# Editing a minibinder against a Dyella nuclear transport factor 2 family protein

Target sequence: MDAEIALPLLETYAAAWSEPDSVKRLKMLEATWVADGTYYDPHVEVVGHQALADYMQGFQGNVPGGHFVYTTKPDGHHNFFRTHWKLLNEAKATLHVGTSFVQFTEEGRIARVTGFFGEPAAA

Starting binder: LLEEAFKIANSYSGAVKRELYAVLMRVAFAPELEEEAKRELNEILERLKEFVKKNPGDPEALRKKARESYAEVDRVIKEAVRRQ

Computed backbone of the complex, before any changes:
């Protein structure tokens, strides 16, 4: 999958984390994810558009004004991409960083995101 | 409260930073909780912030407090979810 095709989908997905309108947020996920796509972070496994939209609502309540930006150009091979991101507050100060791995279907929709929080530990 | 705690954690490095962040990210990604549980989480975060401010040069104490705070946060969230 070409990075030029993947990047708009990844940006729309990232923007959903800070979209306050629940109807619009769900539509953003429907446009970018397969219906049975699975989101992972260290604490949860979340399946499907509505469940992920609800999880994002919880995040917005916990981190008002929080939003994500990519800090590197996402790159990948086959249908797998790696992304690096910052969690920013409303004033654009960095709250945290992380890495997420994304798997696309052959049809160009997100099937899986696996998130890791923070910088890797040094060897 | 959480945002202020992130700023404090950002001033550290290494294992201390990672362990402080683990607490904060557990709270940041908590599901929607009832008010009693939210209040308990805020109390845990306030105690952690006060401890960090009073012990800035003691990385082992900070790491221990961070791990204890994580366990408290994790317990509060899991119990609240079970009730809901």
């Amino acid at each position: 999958m070409d990075a030029e095709i993947a990047l708009p989908l990844l940006e729309t997905y990232a923007a959903a984390w800070s979209e306050p309108d629940s109807v619009k947020r769900l539509k953003m996920l429907e446009a970018t994810w397969v219906a049975d796509g699975t989101y992972y972070d260290p604490h949860v496994e979340v399946v499907g558009h509505q469940a992920l939209a609800d999880y994002m609502q919880g995040f917005q309540g916990n981190v008002p004004g929080g939003h994500f930006v990519y800090t590197t150009k996402p790159d990948g091979h086959h249908n797998f991409f790696r992304t690096h991101w910052k969690l920013l507050n409303e004033a654009k100060a960095t709250l945290h960083v992380g890495t997420s791995f994304v798997q696309f279907t052959e049809e160009g929709r997100i099937a899986r995101v696996t998130g890791f929080f923070g910088e890797p530990a040094a060897a | 409260l959480l945002e202020e705690a992130f700023k404090i954690a950002n001033s550290y490095s290494g294992a201390v930073k990672r362990e402080l962040y683990a607490v904060l990210m557990r709270v940041a990604f908590a599901p929607e909780l009832e008010e009693e549980a939210k209040r308990e989480l805020n109390e845990i975060l306030e105690r952690l912030k006060e401890f960090v401010k009073k012990n800035p040069g003691d990385p082992e104490a900070l790491r221990k407090k961070a791990r204890e705070s994580y366990a408290e946060v994790d317990r509060v969230i899991k119990e609240a979810v079970r009730r809901q």

All structures and binding effects here are computed estimates that await experimental confirmation.

## Helix 1 and the end of helix 2

Candidate 1 changes binder Phe6 to Val, Phe29 to Ser and Ala30 to Arg. With these edits, it likely ranks below the running best, the starting design, as a binder. In that design, Phe6 rests against target Leu95 and His96, Phe29 nestles among target Trp17, Tyr55, Phe59 and Phe117, and the Ala30 backbone hydrogen-bonds to target Asn62. The candidate has no reliable pose. A small, polar serine plausibly leaves the aromatic pocket unfilled, though the edits cannot be separated.

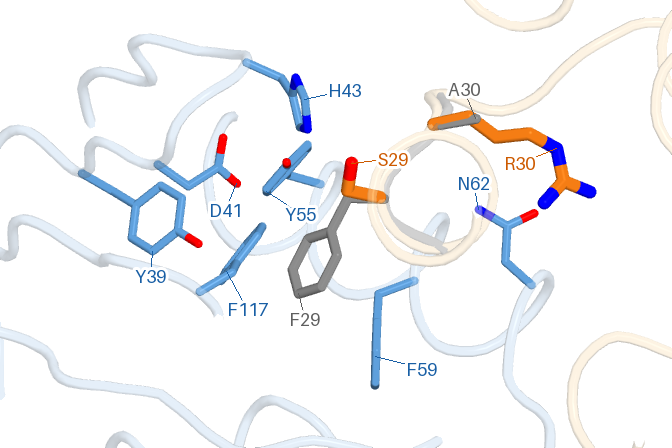
Phe29 to Ser and Ala30 to Arg, laid onto the earlier pose near target Tyr55, Phe59 and Asn62, with old side chains gray, new ones orange and target residues blue. Only one of the repeated predictions is pictured each time, with dashes for its possible hydrogen bonds; a bond that most other predictions lack is treated as absent in the text.

Candidate 2 changes Phe6 to Lys and Ala30 to Leu. Its predicted binding outcome, against the running best, is a loss. No dependable placement emerges. Lysine may bring an unwelcome charge beside target Leu95, or leucine may crowd the loop that bonds to target Asn62.

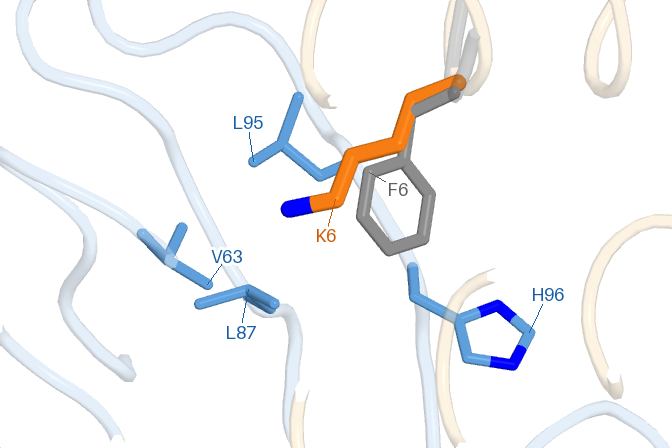
Phe6 to Lys, laid onto the earlier pose near target Leu95 and His96.

Candidate 3, Glu3 to Val with Phe29 to Asp, is expected to grip the target less firmly than the running best. Its pose is also uncertain. Valine cannot make the side-chain hydrogen bond that Glu3 offers target Asn89, and burying aspartate among aromatic rings would probably be costly.

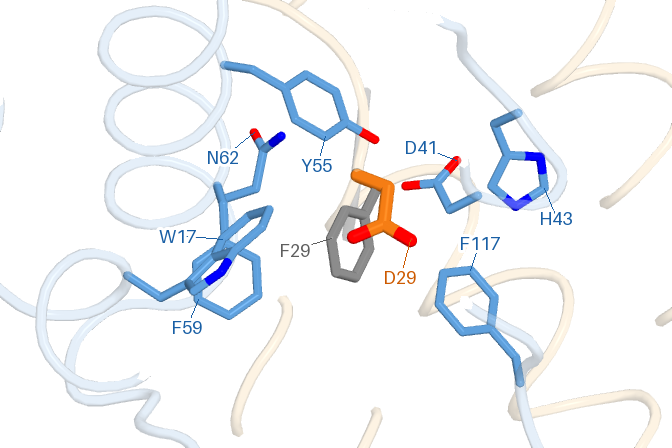
Phe29 to Asp, with target Trp17, Tyr55, Phe59 and Phe117.

## Around target Leu95

Candidate 4 changes Phe6 to Met, Ala22 to Ser and Lys49 to Leu. Binding-wise, it is predicted to be greatly improved, and it becomes the running best. Met6 keeps the contact with target Leu95 but gives up His96, while binder Tyr21 now also leans on Leu95. Flexible methionine may leave the tyrosine more room to settle. Positions 22 and 49 have no consistent target contact before or after, but could matter through the binder's fold, so no single edit earns the credit.

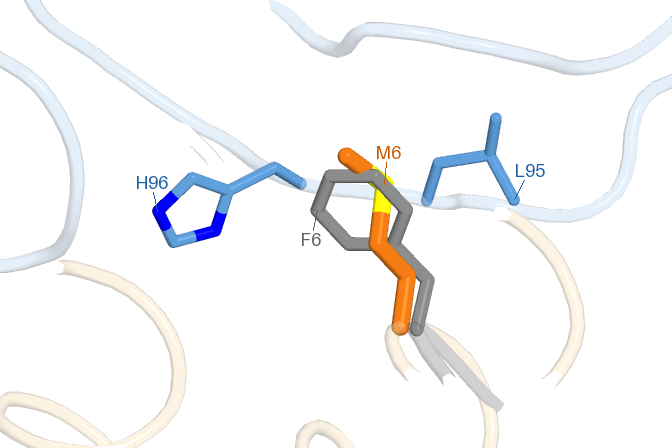
Phe6 to Met, with target Leu95 and His96.

Candidate 5, Lys7 to Leu with Glu35 to Lys, is classed as strongly affinity-enhancing in the prediction, and both edits carry forward. Lys7 only grazes target Asn89, whereas Leu7 sits against target Leu95, which binder Glu3 stops touching. Pairing two leucines buries nonpolar surface and is a plausible source of the gain. Position 35, in helix 3, makes no lasting target contact, and its share is unknown.

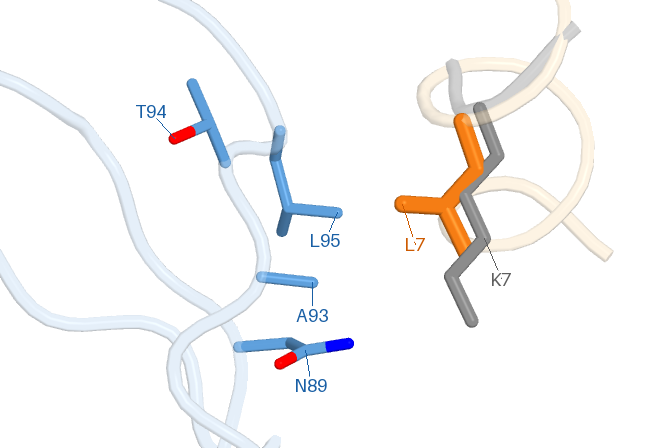
Lys7 to Leu, with target Asn89 and Leu95.

Candidate 6 changes Met6 to Phe, Ile8 to Leu and Glu32 to Gln. It likely ranks below the running best as a binder. Phe6 regains target His96 alongside Leu95. In the loop after helix 2, Gln32 lies against target Gly58, where Glu32 only skims Gln57 and Gly58. Position 8 stays out of the interface. The added contacts do not explain the loss.

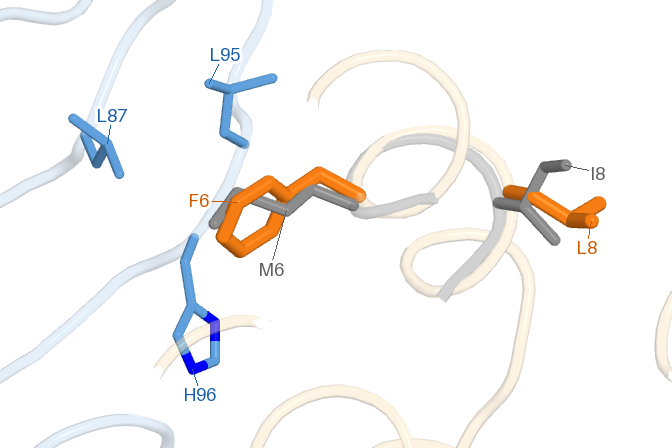
Met6 to Phe and Ile8 to Leu, with target Leu87, Leu95 and His96.

Candidate 7 changes Met6 to Val, Leu7 to Asn and Tyr21 to Leu. The computed binding outcome is a large loss against the running best. Val6 still meets target Leu95, but polar Asn7 hardly reaches it. Leu21 keeps target His96 while losing the tyrosine's contact with Leu95 and its hydrogen bond to that residue's backbone. Binder Asn10 picks up a bond to the same backbone, apparently too little to offset the thinner nonpolar cover.

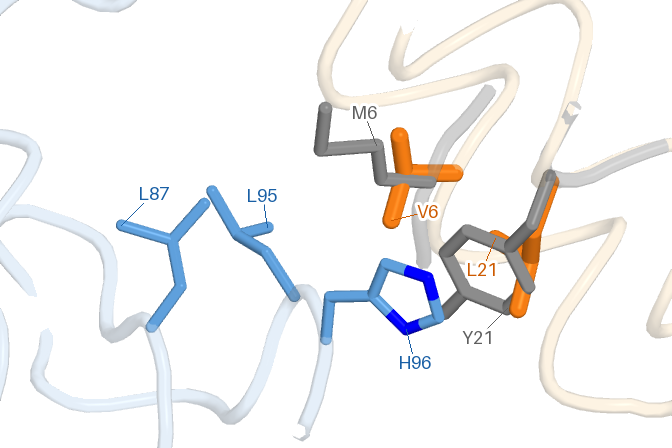
Tyr21 to Leu and Met6 to Val, with target Leu95 and His96.

## Helix 2 and the loop that follows

Candidate 8 changes Arg18 to Thr, Ala28 to Glu and Glu32 to Tyr, yielding a binder expected to grip far less firmly than the running best. It finds no trustworthy pose. In the running best, Arg18 lies against target Ala121 and the Ala28 backbone bonds to target Asn62. Such a close backbone approach may leave little space for a long, charged side chain, although the other edits could also be responsible.

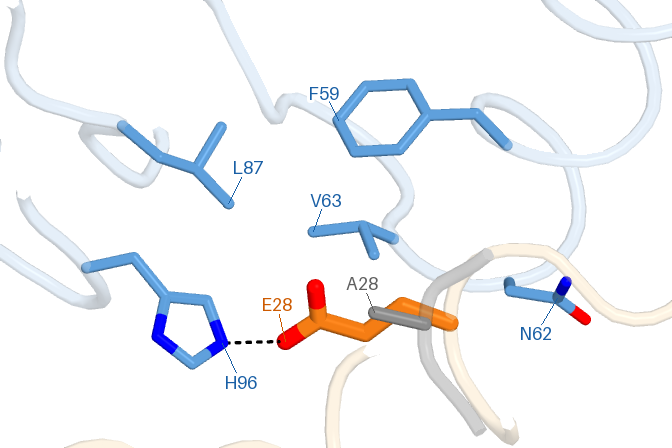
Ala28 to Glu, with target Phe59, Asn62 and Val63.

Candidate 9 changes Leu2 to Asp, Tyr21 to Arg and Glu32 to Lys. Its modelled binding is severely impaired, and its placement is unresolved. Leu2 has only a faint contact with target Asn62 and Val63 to lose, and Glu32 is similarly peripheral. Arginine replacing the ring beside target Leu95 and His96 is one suspect, since a bulky charged group may fit poorly there.

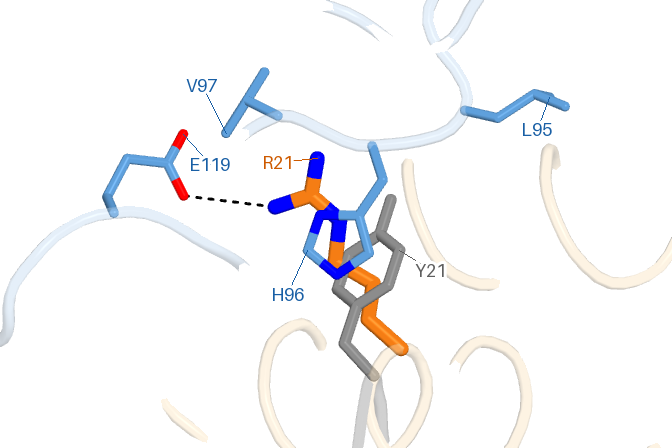
Tyr21 to Arg, with target Leu95, His96 and Glu119.

Candidate 10, Met6 to Phe with Glu32 to Gln, is classed as affinity-reducing by prediction. Phe6 again adds target His96 to Leu95, while Gln32 merely brushes target Asp54, Gln57 and Gly58. This is candidate 6 without Ile8 to Leu, so that edit is not needed for the loss.

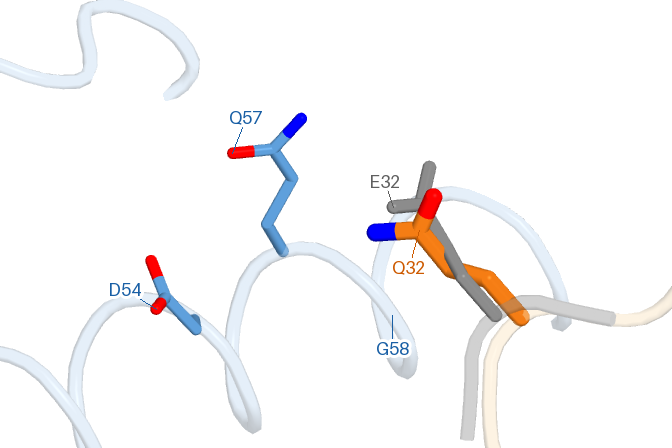
Glu32 to Gln, with target Asp54, Gln57 and Gly58.

Candidate 11 changes Met6 to Phe, Glu19 to Asp and Glu32 to Gln. It likely ranks far below the running best as a binder. Phe6 and Gln32 make the same contacts as in candidate 10, and neither residue at position 19 steadily meets the target. The deeper drop thus points to Asp19, perhaps because aspartate supports a helix less well than glutamate.

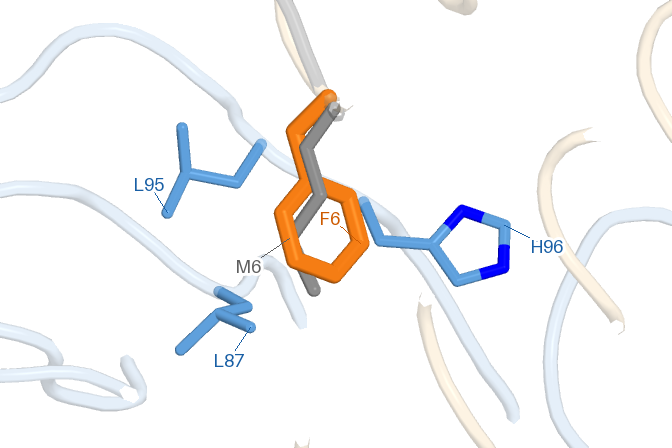
Met6 to Phe, with target Leu87, Leu95 and His96.

Candidate 12 changes Met25 to Gln, Phe29 to Trp and Tyr70 to Lys. The predicted binding outcome is a heavy loss against the running best. No convincing complex forms. Glutamine puts a polar group where Met25 covers target His96 and Phe117, and tryptophan may be too large for the pocket that holds Phe29. Tyr70, in helix 4, has just a light touch on target His43 to give up.

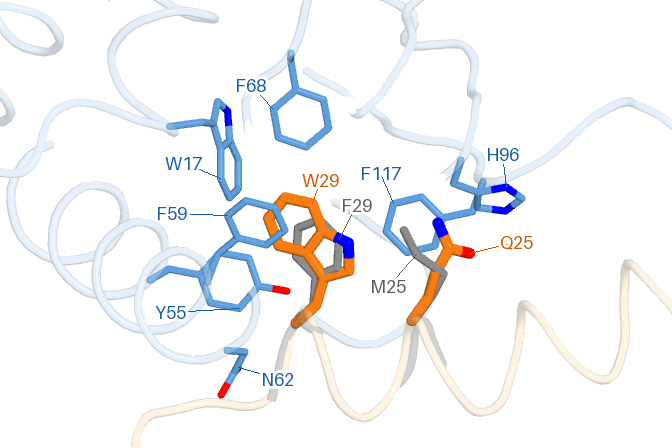
Phe29 to Trp and Met25 to Gln, laid onto the earlier pose near target Trp17, Phe59, His96 and Phe117.

Candidate 13 changes Leu7 to Ile, Tyr21 to Glu and Ala28 to Arg, and is expected to hold the target much less firmly than the running best. Its pose cannot be trusted. Isoleucine reshapes a contact with target Leu95, glutamate brings charge to the same patch, and arginine adds bulk near target Asn62. The result echoes candidates 8 and 9, again without isolating a cause.

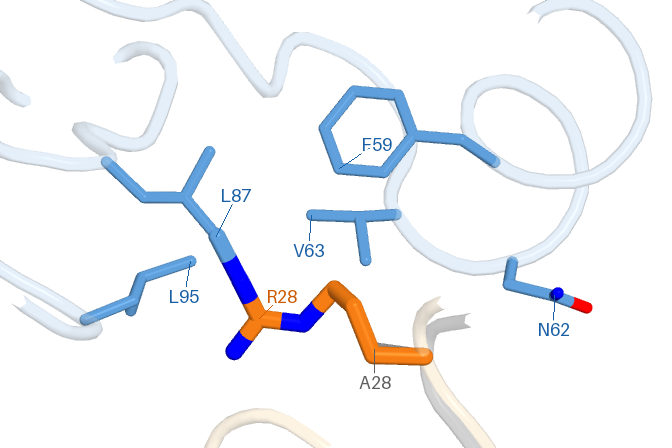
Ala28 to Arg, with target Phe59, Asn62 and Val63.

Candidate 14 changes Met6 to Phe, Tyr21 to Ser and Glu32 to Gln. Binding-wise, it is predicted to be improved, and it becomes the running best. Ser21 gives up the tyrosine's hold on target Leu95 and scarcely reaches His96, while Phe6 touches both. Binder Asn10 now hydrogen-bonds to the backbone of target Thr94 and Leu95. Gln32 bonds to the backbone of target Asp54 and rests on Gly58, and the Phe29 backbone bonds to target Tyr55.

Only Tyr21 to Ser separates this design from candidate 10, so it turns a predicted loss into a gain in this setting. Phe6 and Tyr21 may compete for space around target His96, with the small serine letting the binder seat more closely.

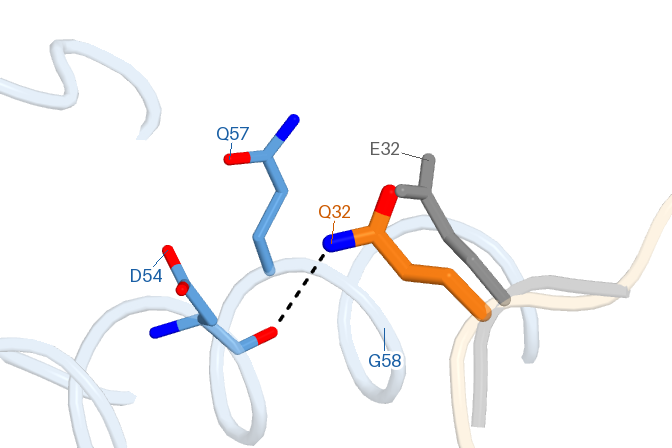
Glu32 to Gln, with target Asp54, Gln57 and Gly58.

## The supporting helices and the helix 1 face

Candidate 15, Arg39 to Glu with Lys78 to Glu, is classed as affinity-neutral in the prediction, and the running best stays. These positions, in helices 3 and 4, have no regular target contact with either charge, which probably explains the tolerance.

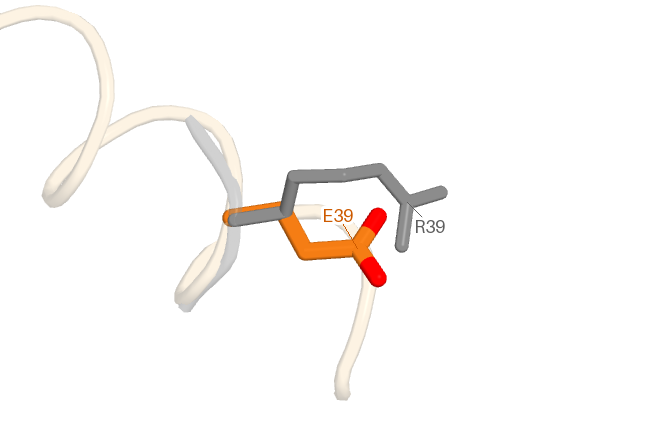
Arg39 to Glu, with no target residue close enough to be drawn.

Candidate 16 changes Glu3 to Gln, Phe6 to Leu and Ala30 to Gly. It likely ranks below the running best as a binder. Gln3 leaves target Asn89 to lie against Val63 and Leu95 and bond to the Pro64 backbone. Leu6 keeps target Leu95 but loses His96. Gly30 preserves the backbone bond to target Asn62, and binder Tyr70 gains a hydrogen bond to target His43. The lost contacts may outweigh the new ones, or glycine may loosen the loop.

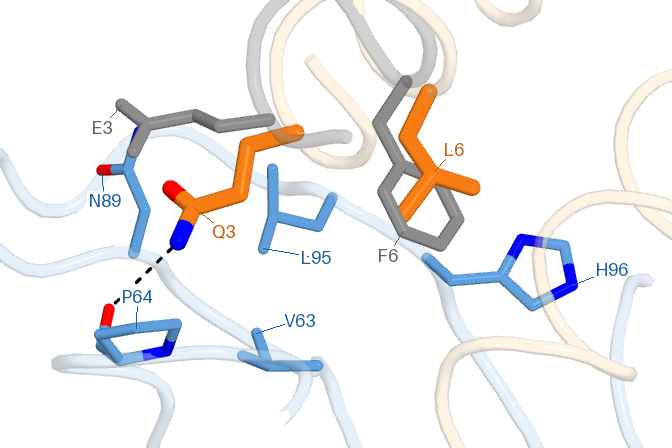
Glu3 to Gln and Phe6 to Leu, with target Pro64, Asn89, Leu95 and His96.

Candidate 17 changes Asn10 to Thr and Ser21 to His. The computed binding outcome is a large loss against the running best. Thr10 retains the bond to the backbone of target Leu95 but loses Thr94. His21 touches and hydrogen-bonds to target His96, yet it also puts a ring back near Phe6. Renewed crowding and the lost backbone bond are both plausible causes.

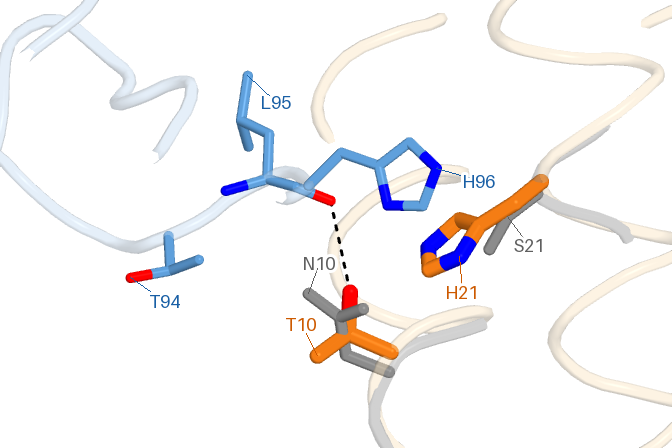
Asn10 to Thr and Ser21 to His, with target Thr94, Leu95 and His96.

## What this target wants

Candidate 14 is the overall best, with a confidently modelled interface and predicted binding far above the start. It carries Lys7 to Leu, Tyr21 to Ser, Ala22 to Ser, Glu32 to Gln, Glu35 to Lys and Lys49 to Leu, with position 6 back at Phe.

Final binder: LLEEAFLIANSYSGAVKRELSSVLMRVAFAPQLEKEAKRELNEILERLLEFVKKNPGDPEALRKKARESYAEVDRVIKEAVRRQ

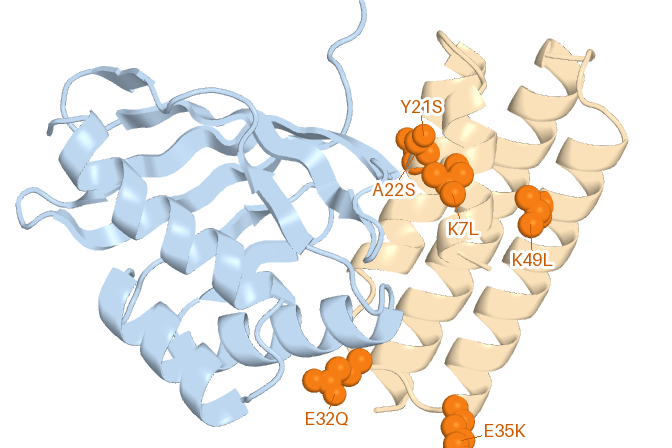
The final complex, with the target pale blue, the binder pale orange and side chains that differ from the start as orange spheres.

The predictions favor a binder that covers two largely nonpolar patches. Phe29 fills the pocket of target Trp17, Tyr55, Phe59, Phe68 and Phe117, with Met25 bridging target Phe117 and His96. Phe6 and Leu7 cover target Leu95, with Phe6 also reaching His96. Positions 6 and 21 seem best chosen together: methionine does well with tyrosine, and phenylalanine does better with serine.

Around these patches, the favored design anchors polar side chains to the target: Glu3 to Asn89, Asn10 to the Thr94 and Leu95 backbone, and Gln32 to the Asp54 backbone. The binder backbone at Val27, Ala28 and Ala30 bonds to target Asn62, while Arg26 and Tyr70 rest against target His43.

The predictions argue against charge at binder positions 6, 21, 28 and 29, long side chains at 28 and 30, and replacing Phe29 with a small residue or tryptophan, though all of these come from combined edits. Away from the interface, they tolerate charge reversal at 39 and 78 but disfavor aspartate at 19.